The target was a nuclear transport factor 2 family protein from a Chloroflexota bacterium.

Target sequence: MPLTVADRLEILELLGRYAHAIDSGDGEAYADCFTDDGVIELRRAGLHVQGREALIEFARGDHARSGAARHMTNSPIIEGDGDEATMRVYLLRLYQDRSRDGERGIGPVGLYHDTLRRVGGRWRFAYREVFVDPQR

Starting binder sequence: MRFDFKGYKSFDDFLDSAAREFGEALSSSSEEDREEIEEAMEEFIEYFGFSDDEAEAFRERARRAR

Predicted starting complex, target first:
């Protein structure tokens, strides 16, 4: 069954819930964006975060260290059928806190490649791969 | 290489462990693999948004682990 308009809107909303959760250090809200065994990963850099407890601690620790930031995502391409979907989306992370490099700056620029599943009537990330563009 | 984020006492302990593992990987790698490991380390640094000082401290810690 093709994805409905409601499915696509929920997946777009999931992007927002993810961004607000990580930007506020709300570890439980962050983990809620994922399936129970969900993964976020940077394969090249070797970072792997899997499962609810790890995702909670990761979001809290990242926020505590980095302070105020905004994950801005845009340009999603969503494909799927039934209870499974994939997404590609651009990422721009902005910092508002001068303590990180004086002026407000741009952190990672890149994209996500996602696998999503609808579980218990809600769309969640099963797998999120992060690709970071190299700085020049 | 792979850094599973779980079981660390703090986020700083995780970052220290990652720096040591990058350094060990650099010291044990072939010449042809070394460039790829350095690029992976720089991607790690970029992902976490290290300041210039934090980035240099991370690189120095990795160098000392070699």
């Amino acid at each position: 069954m093709p994805l409905t308009v409601a499915d696509r809107l929920e997946i777009l909303e999931l992007l927002g819930r993810y961004a607000h959760a990580i930007d506020s250090g709300d570890g439980e809200a962050y983990a809620d964006c994922f399936t129970d065994d969900g993964v976020i990963e940077l394969r090249r850099a070797g970072l792997h975060v899997q499962g609810r407890e790890a995702l909670i601690e990761f979001a809290r620790g990242d926020h505590a260290r980095s302070g105020a930031a905004r994950h801005m995502t845009n340009s999603p391409i969503i494909e799927g059928d039934g209870d499974e979907a994939t997404m590609r989306v651009y990422l721009l992370r902005l910092y508002q806190d001068r303590s990180r490099d004086g002026e407000r700056g741009i952190g990672p620029v890149g994209l996500y490649h996602d696998t999503l599943r609808r579980v218990g009537g809600r769309w969640r990330f099963a797998y999120r791969e992060v690709f970071v563009d190299p700085q020049r | 290489m792979r850094f599973d984020f779980k079981g660390y006492k703090s986020f700083d302990d995780f970052l220290d462990s990652a720096a040591r593992e990058f350094g060990e990987a650099l010291s044990s790698s072939s010449e042809e693999d070394r460039e790829e490991i350095e690029e992976a380390m720089e991607e790690f640094i970029e992902y976490f948004g290290f300041s210039d000082d934090e980035a240099e401290a991370f690189r120095e810690r990795a160098r000392r682990a070699r």

All structures and binding changes described here were computed with a model, not measured.

The first variant changed the binder from F to I at position 3 and D to R at position 52. F3 had packed against target G46 and formed backbone hydrogen bonds with G46 and H48, while D52 lay near the like-charged target D101. Predicted binding was improved, and this became the parent sequence. I3 kept the backbone bonds, and R52 grazed target S99. Relief of charge repulsion may have helped, but neither mutation was tested alone.

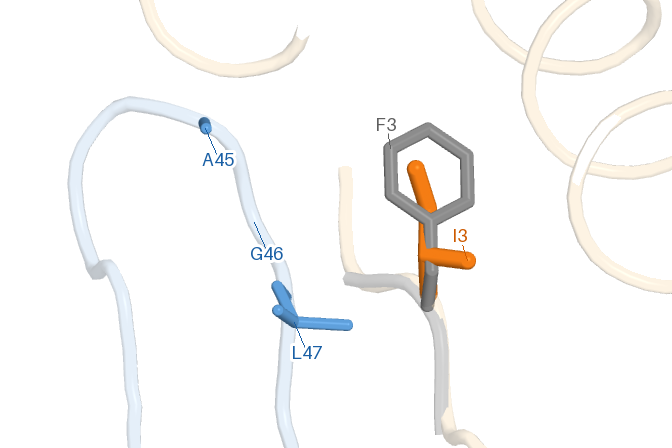
F to I at position 3 beside target A45, G46 and L47, with the old side chain gray, the new one orange and target residues blue. Dashes in these pictures mark polar contacts in a single prediction; only those that persist from model to model count as bonds in the text.

Next came I to V at position 3, where the binder's loop paired with the backbone of target G46 and H48. The result was a predicted loss. V3 made the same hydrogen bonds, so the contacts did not explain the difference.

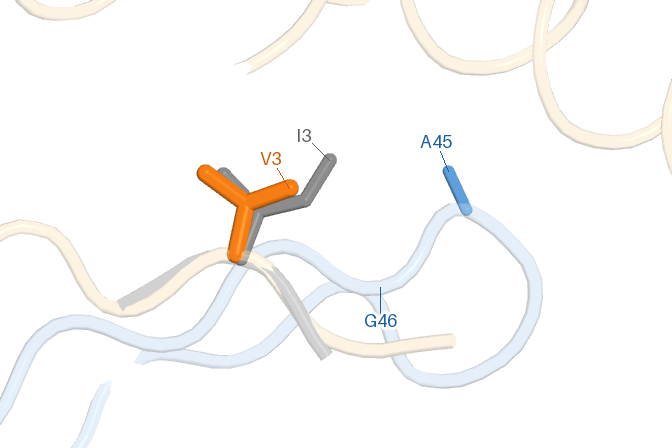
I to V at position 3, with target A45 and G46.

Another variant combined F to I at position 5, E to L at position 43 and D to K at position 53. F5 had bonded to the backbone of target H48 and packed against V49, E57 and F58. E43, in helix 2, had touched target R44, A45 and V132, and D53 had no steady partner. Predicted binding was reduced. I5 reached target A54 but lost the H48 bond, L43 traded target A45 for P134, and K53 stayed free. Either lost contact could have contributed.

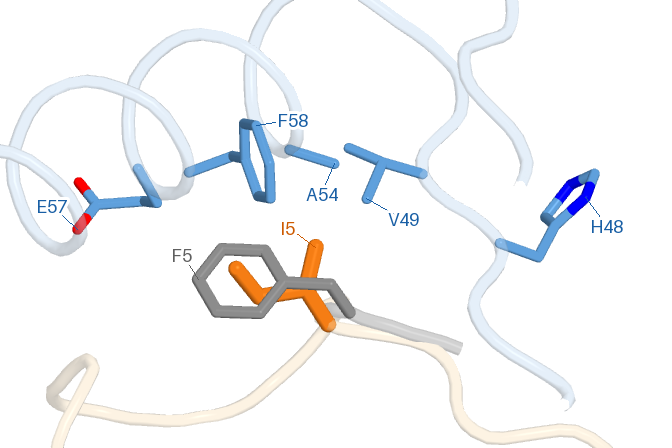
F to I at position 5, with target H48, V49, A54, E57 and F58.

F to I at position 5 was then paired with A to G at position 40, replacing the ring beside target V49 and a methyl group resting on target R44. This variant was expected to be a weaker binder. I5 lost target V49 and the H48 bond, and G40 only brushed target R44 and A45. The F5 ring may have held the loop in place for backbone pairing.

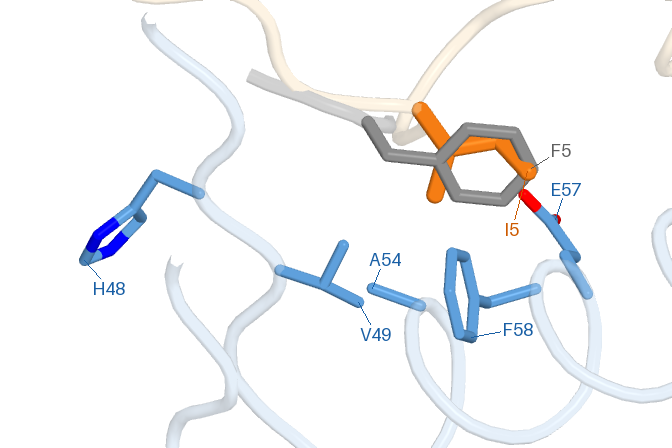
F to I at position 5, among target H48, V49, A54, E57 and F58.

F to D at position 50 replaced a loop residue that lay against target R65. Predicted binding was essentially unchanged, and the parent sequence was kept. D50 formed salt bridges with target R93 and R98, bonded to the R98 backbone and touched S66 and Y95. Elsewhere, binder Y47 left target F58, and binder G49 lost its bond to target R100, so gains and losses may have cancelled.

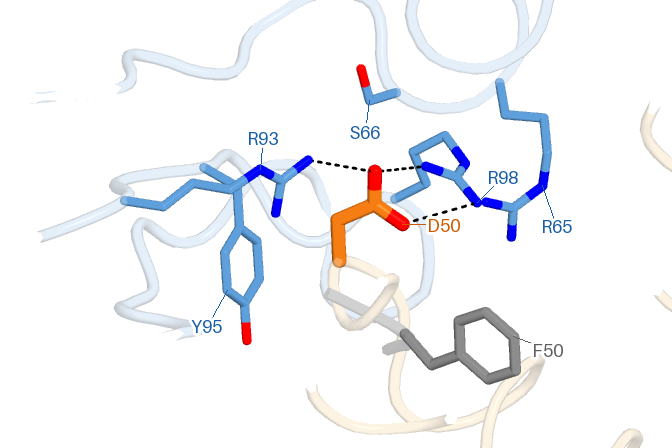
F to D at position 50, with the old binder overlaid on the new pose near target R65, S66, R93, Y95 and R98.

E to Y at position 43 put an aromatic ring where glutamate had met target R44, A45 and V132. The predicted loss was large. Y43 hydrogen-bonded to target R44 and the V132 backbone but did not pack against A45, and binder A40 lost contact with R44. A slimmer, negative side chain probably suited this site beside an arginine better.

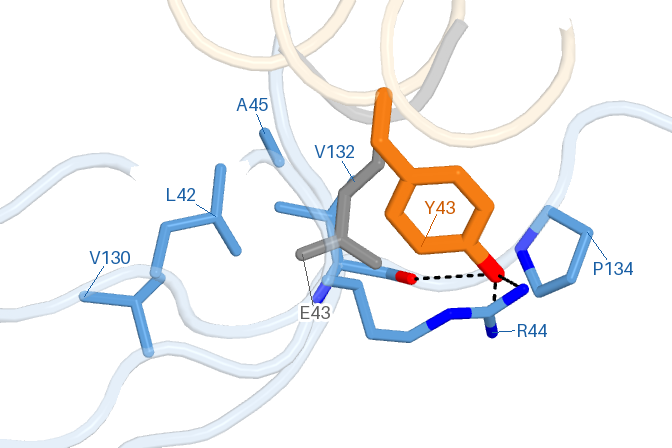
E to Y at position 43, with target L42, R44, A45, V130, V132 and P134.

The next variant carried R to Q at position 2, I to G at position 3 and S to G at position 51. R2 had packed against and hydrogen-bonded to target H48, I3 had paired with target G46 and H48, and S51 had touched target S99. By the model, it was far less likely to bind. Q2 and G51 made only glancing contacts, G3 kept just the H48 pairing, and binder F5 lost its backbone bond. Glycine's flexibility may have loosened the N-terminal loop, though its effect was not isolated.

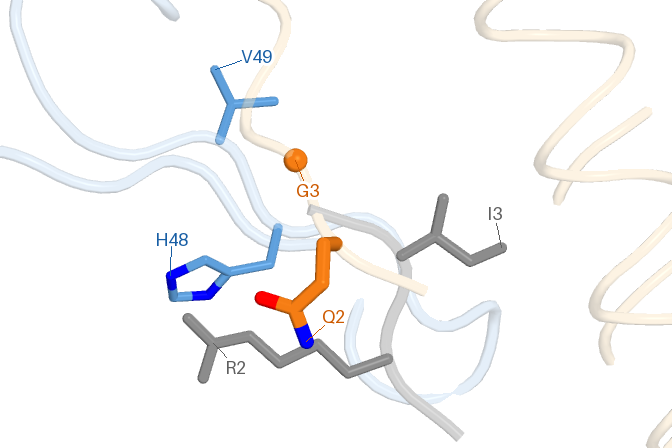
I to G at position 3 and R to Q at position 2, with the old binder overlaid on the new pose near target H48 and V49.

F to V at position 48 shortened a helix 2 side chain that sat against target L47 and F58. The mutation was predicted to destabilize the complex. V48 retained a backbone hydrogen bond to target R65 but reached neither hydrophobic residue. Binder F44 picked up contact with L47, apparently too little to replace the ring.

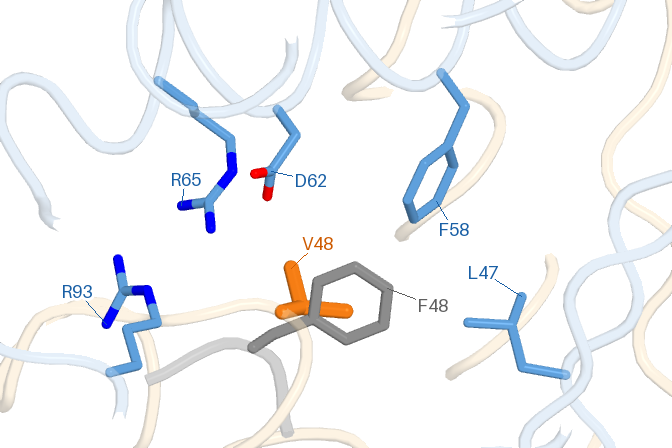
F to V at position 48, with target L47, F58, D62, R65 and R93.

E to L at position 38, A to G at position 40 and S to T at position 51 were tried together. E38 had no steady target contact, A40 had touched target R44, and S51 had touched target S99. This brought a predicted gain, and all three mutations entered the parent sequence. T51 packed against target S99 and R100, L38 stayed off the target, and G40 barely reached it. Binder F22 now met target A45, and binder E36 formed a salt bridge with target R44. Any of these added contacts could have helped.

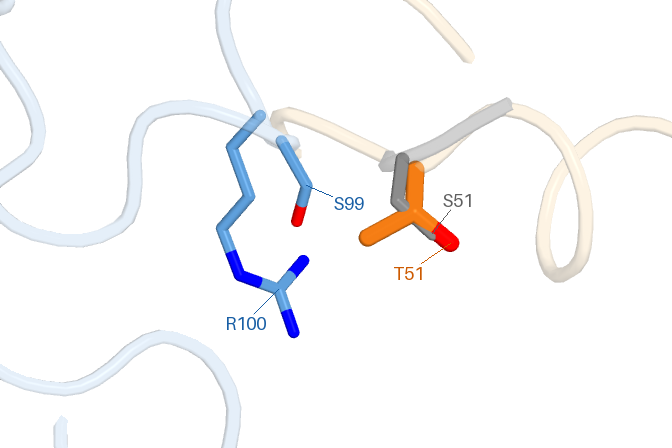
S to T at position 51, with target S99 and R100.

D to Q at position 12 altered a helix 1 residue with no lasting target contact. The variant was expected to be a stronger binder and became the parent sequence. Q12 had no steady partner either, so the contacts offered no explanation. Glutamine's greater preference for helices was one possible reason.

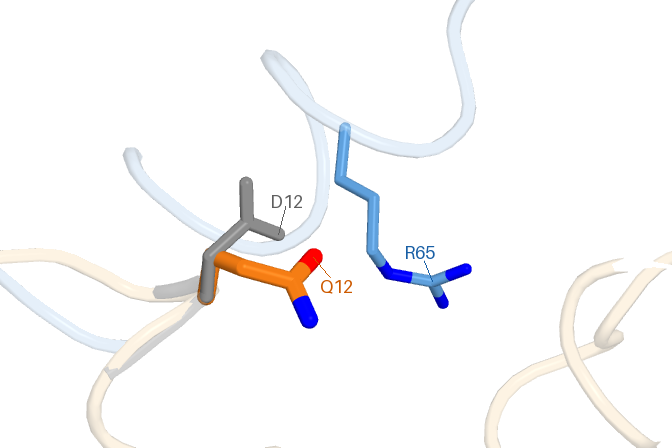
D to Q at position 12, with target R65.

A further variant made the mutations F to W at position 11, L to M at position 15 and E to K at position 43. F11 had covered target F58, G61, D62 and R65, L15 had grazed R65, and E43 had touched target R44, A45 and V132. Predicted binding was sharply reduced. W11 and M15 kept the same partners, while K43 held only V132, and binder E46 lost its hydrogen bond to target Q135. A positive charge near target R44 was a plausible cause, though not tested alone.

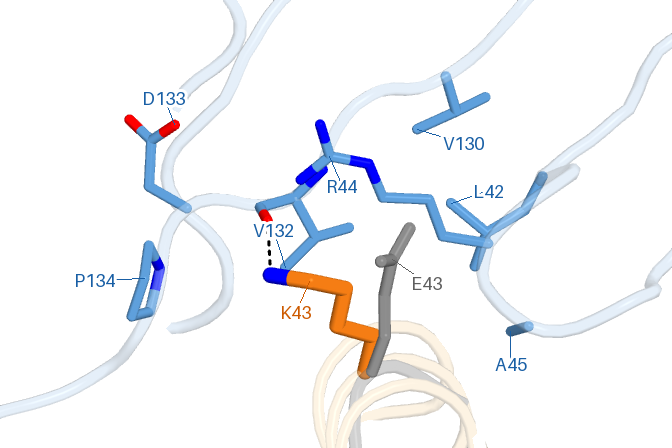
E to K at position 43, with target residues including R44, A45 and V132.

F to T at position 48 and F to N at position 50 replaced the rings that met target L47 and F58, and target R65, respectively. The pair was predicted to destabilize the complex greatly. T48 kept only its backbone bond to R65, while N50 touched target S66 and hydrogen-bonded to R93. As with valine at position 48, lost hydrophobic packing probably contributed.

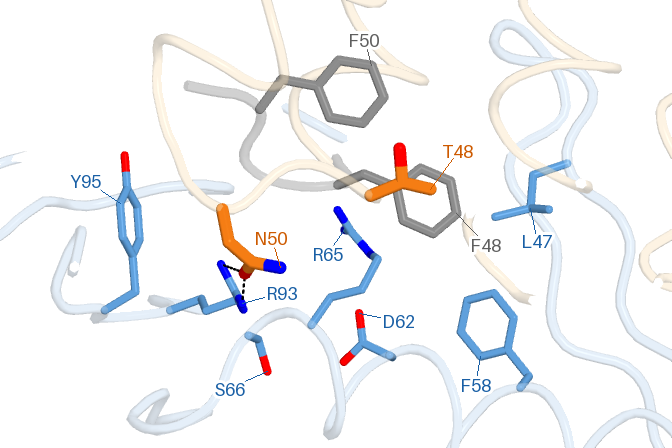
F to T at position 48 and F to N at position 50, with target residues including L47, F58, R65, S66 and R93.

F to I at position 5 and E to L at position 43 returned alongside G to N at position 7. In this parent sequence, F5 contacted target H48, V49, A54, E57 and F58, E43 contacted target R44, A45 and V132, and G7 had no steady partner. A large predicted loss followed. I5 gave up H48 and E57, L43 again exchanged A45 for target P134, and N7 remained free. The recurring losses pointed to positions 5 and 43 without separating them.

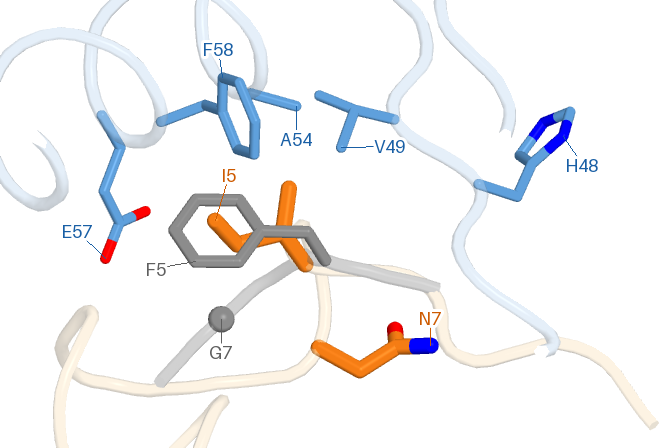
F to I at position 5 and G to N at position 7, with target H48, V49, A54, E57 and F58.

Y to P at position 8 and D to K at position 53 changed two residues that lacked steady target contacts. The model rated this variant much less likely to bind. P8 stayed off the target, and K53 just reached target D101. Binder R52 gained a salt bridge to target E103, while binder T51 left target S99. These shifts hardly explained so large a drop, which may have arisen in the binder's own fold.

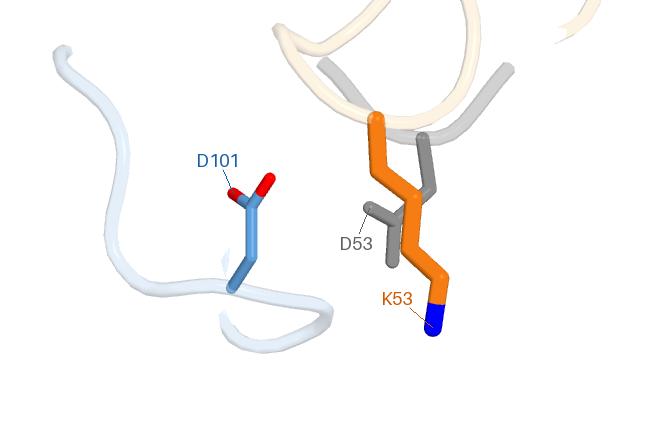
D to K at position 53, with target D101.

Another variant introduced F to Y at position 11, G to Y at position 40 and F to Y at position 48. F11 had lain along the target helix from F58 to R65, G40 had brushed target R44 and A45, and F48 had packed against target L47 and F58. It was expected to be a far weaker binder. The model could not place it reliably, so its new contacts were unknown. Crowding or buried hydroxyl groups were possible causes.

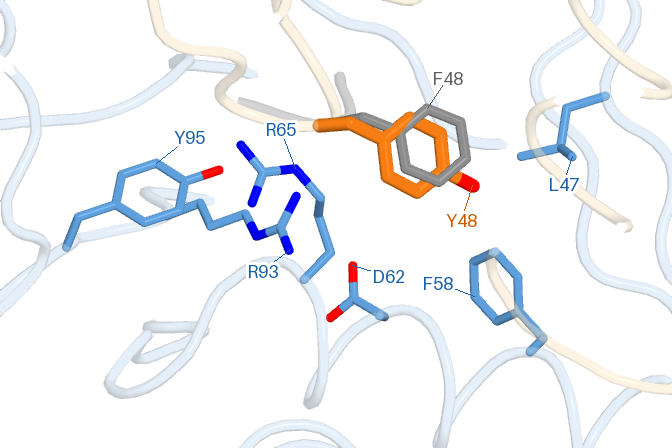
F to Y at position 48, with target L47, F58, D62, R65, R93 and Y95.

M to L at position 1 changed a residue in light contact with target A45 and G46. Predicted binding was reduced. L1 skimmed target R43 and G46, which did little to explain the result. Elsewhere, binder G49 lost its bond to target R100, and binder T51 its contact with target S99.

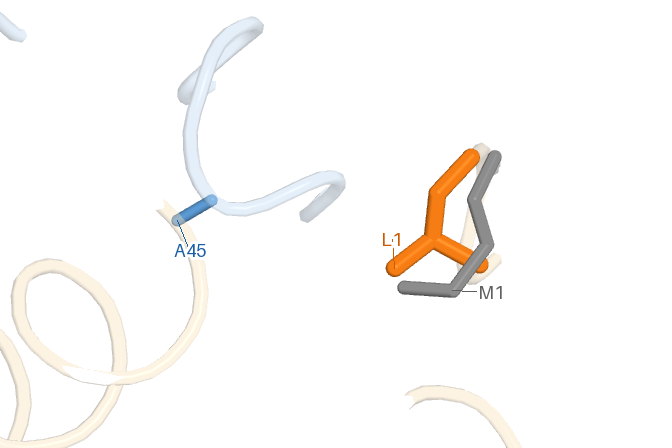
M to L at position 1, with target A45.

The best design overall carried F to I at position 3, D to Q at position 12, E to L at position 38, A to G at position 40, S to T at position 51 and D to R at position 52. Its predicted binding was greatly improved over the start, and its interface was modelled with confidence.

Final binder sequence: MRIDFKGYKSFQDFLDSAAREFGEALSSSSEEDREEILEGMEEFIEYFGFTRDEAEAFRERARRAR

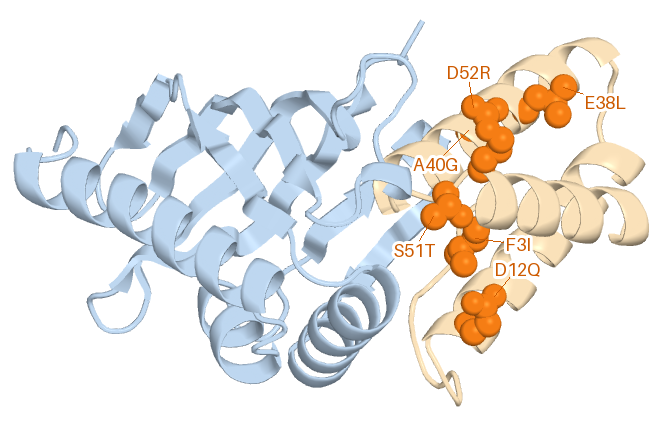
The final complex, with the target pale blue, the binder pale orange and side chains that differ from the start as orange spheres.

The predictions favored a binder whose N-terminal loop paired with the backbone of target G46 and H48, with R2 against H48, isoleucine over valine at position 3, and methionine over leucine at position 1. The binder's aromatic F5, F11, F14, Y47 and F48 covered the surface around target L47 and F58, although F14 and Y47 were never varied. Acidic side chains suited the nearby arginines, with binder E39 and E43 beside target R44 and binder E54 bridging to target R65 and R100. Binder T51 lay against target S99 and R100, position 50 accepted phenylalanine or aspartate, and glutamine was preferred to aspartate at position 12.

The model disfavored valine at position 48 and tyrosine at position 43, and every other replacement at those sites also came with a predicted loss. So did isoleucine at position 5, glycine at position 3, proline at position 8, larger rings at position 11 and lysine at position 53, though these were seen only in combination with other mutations.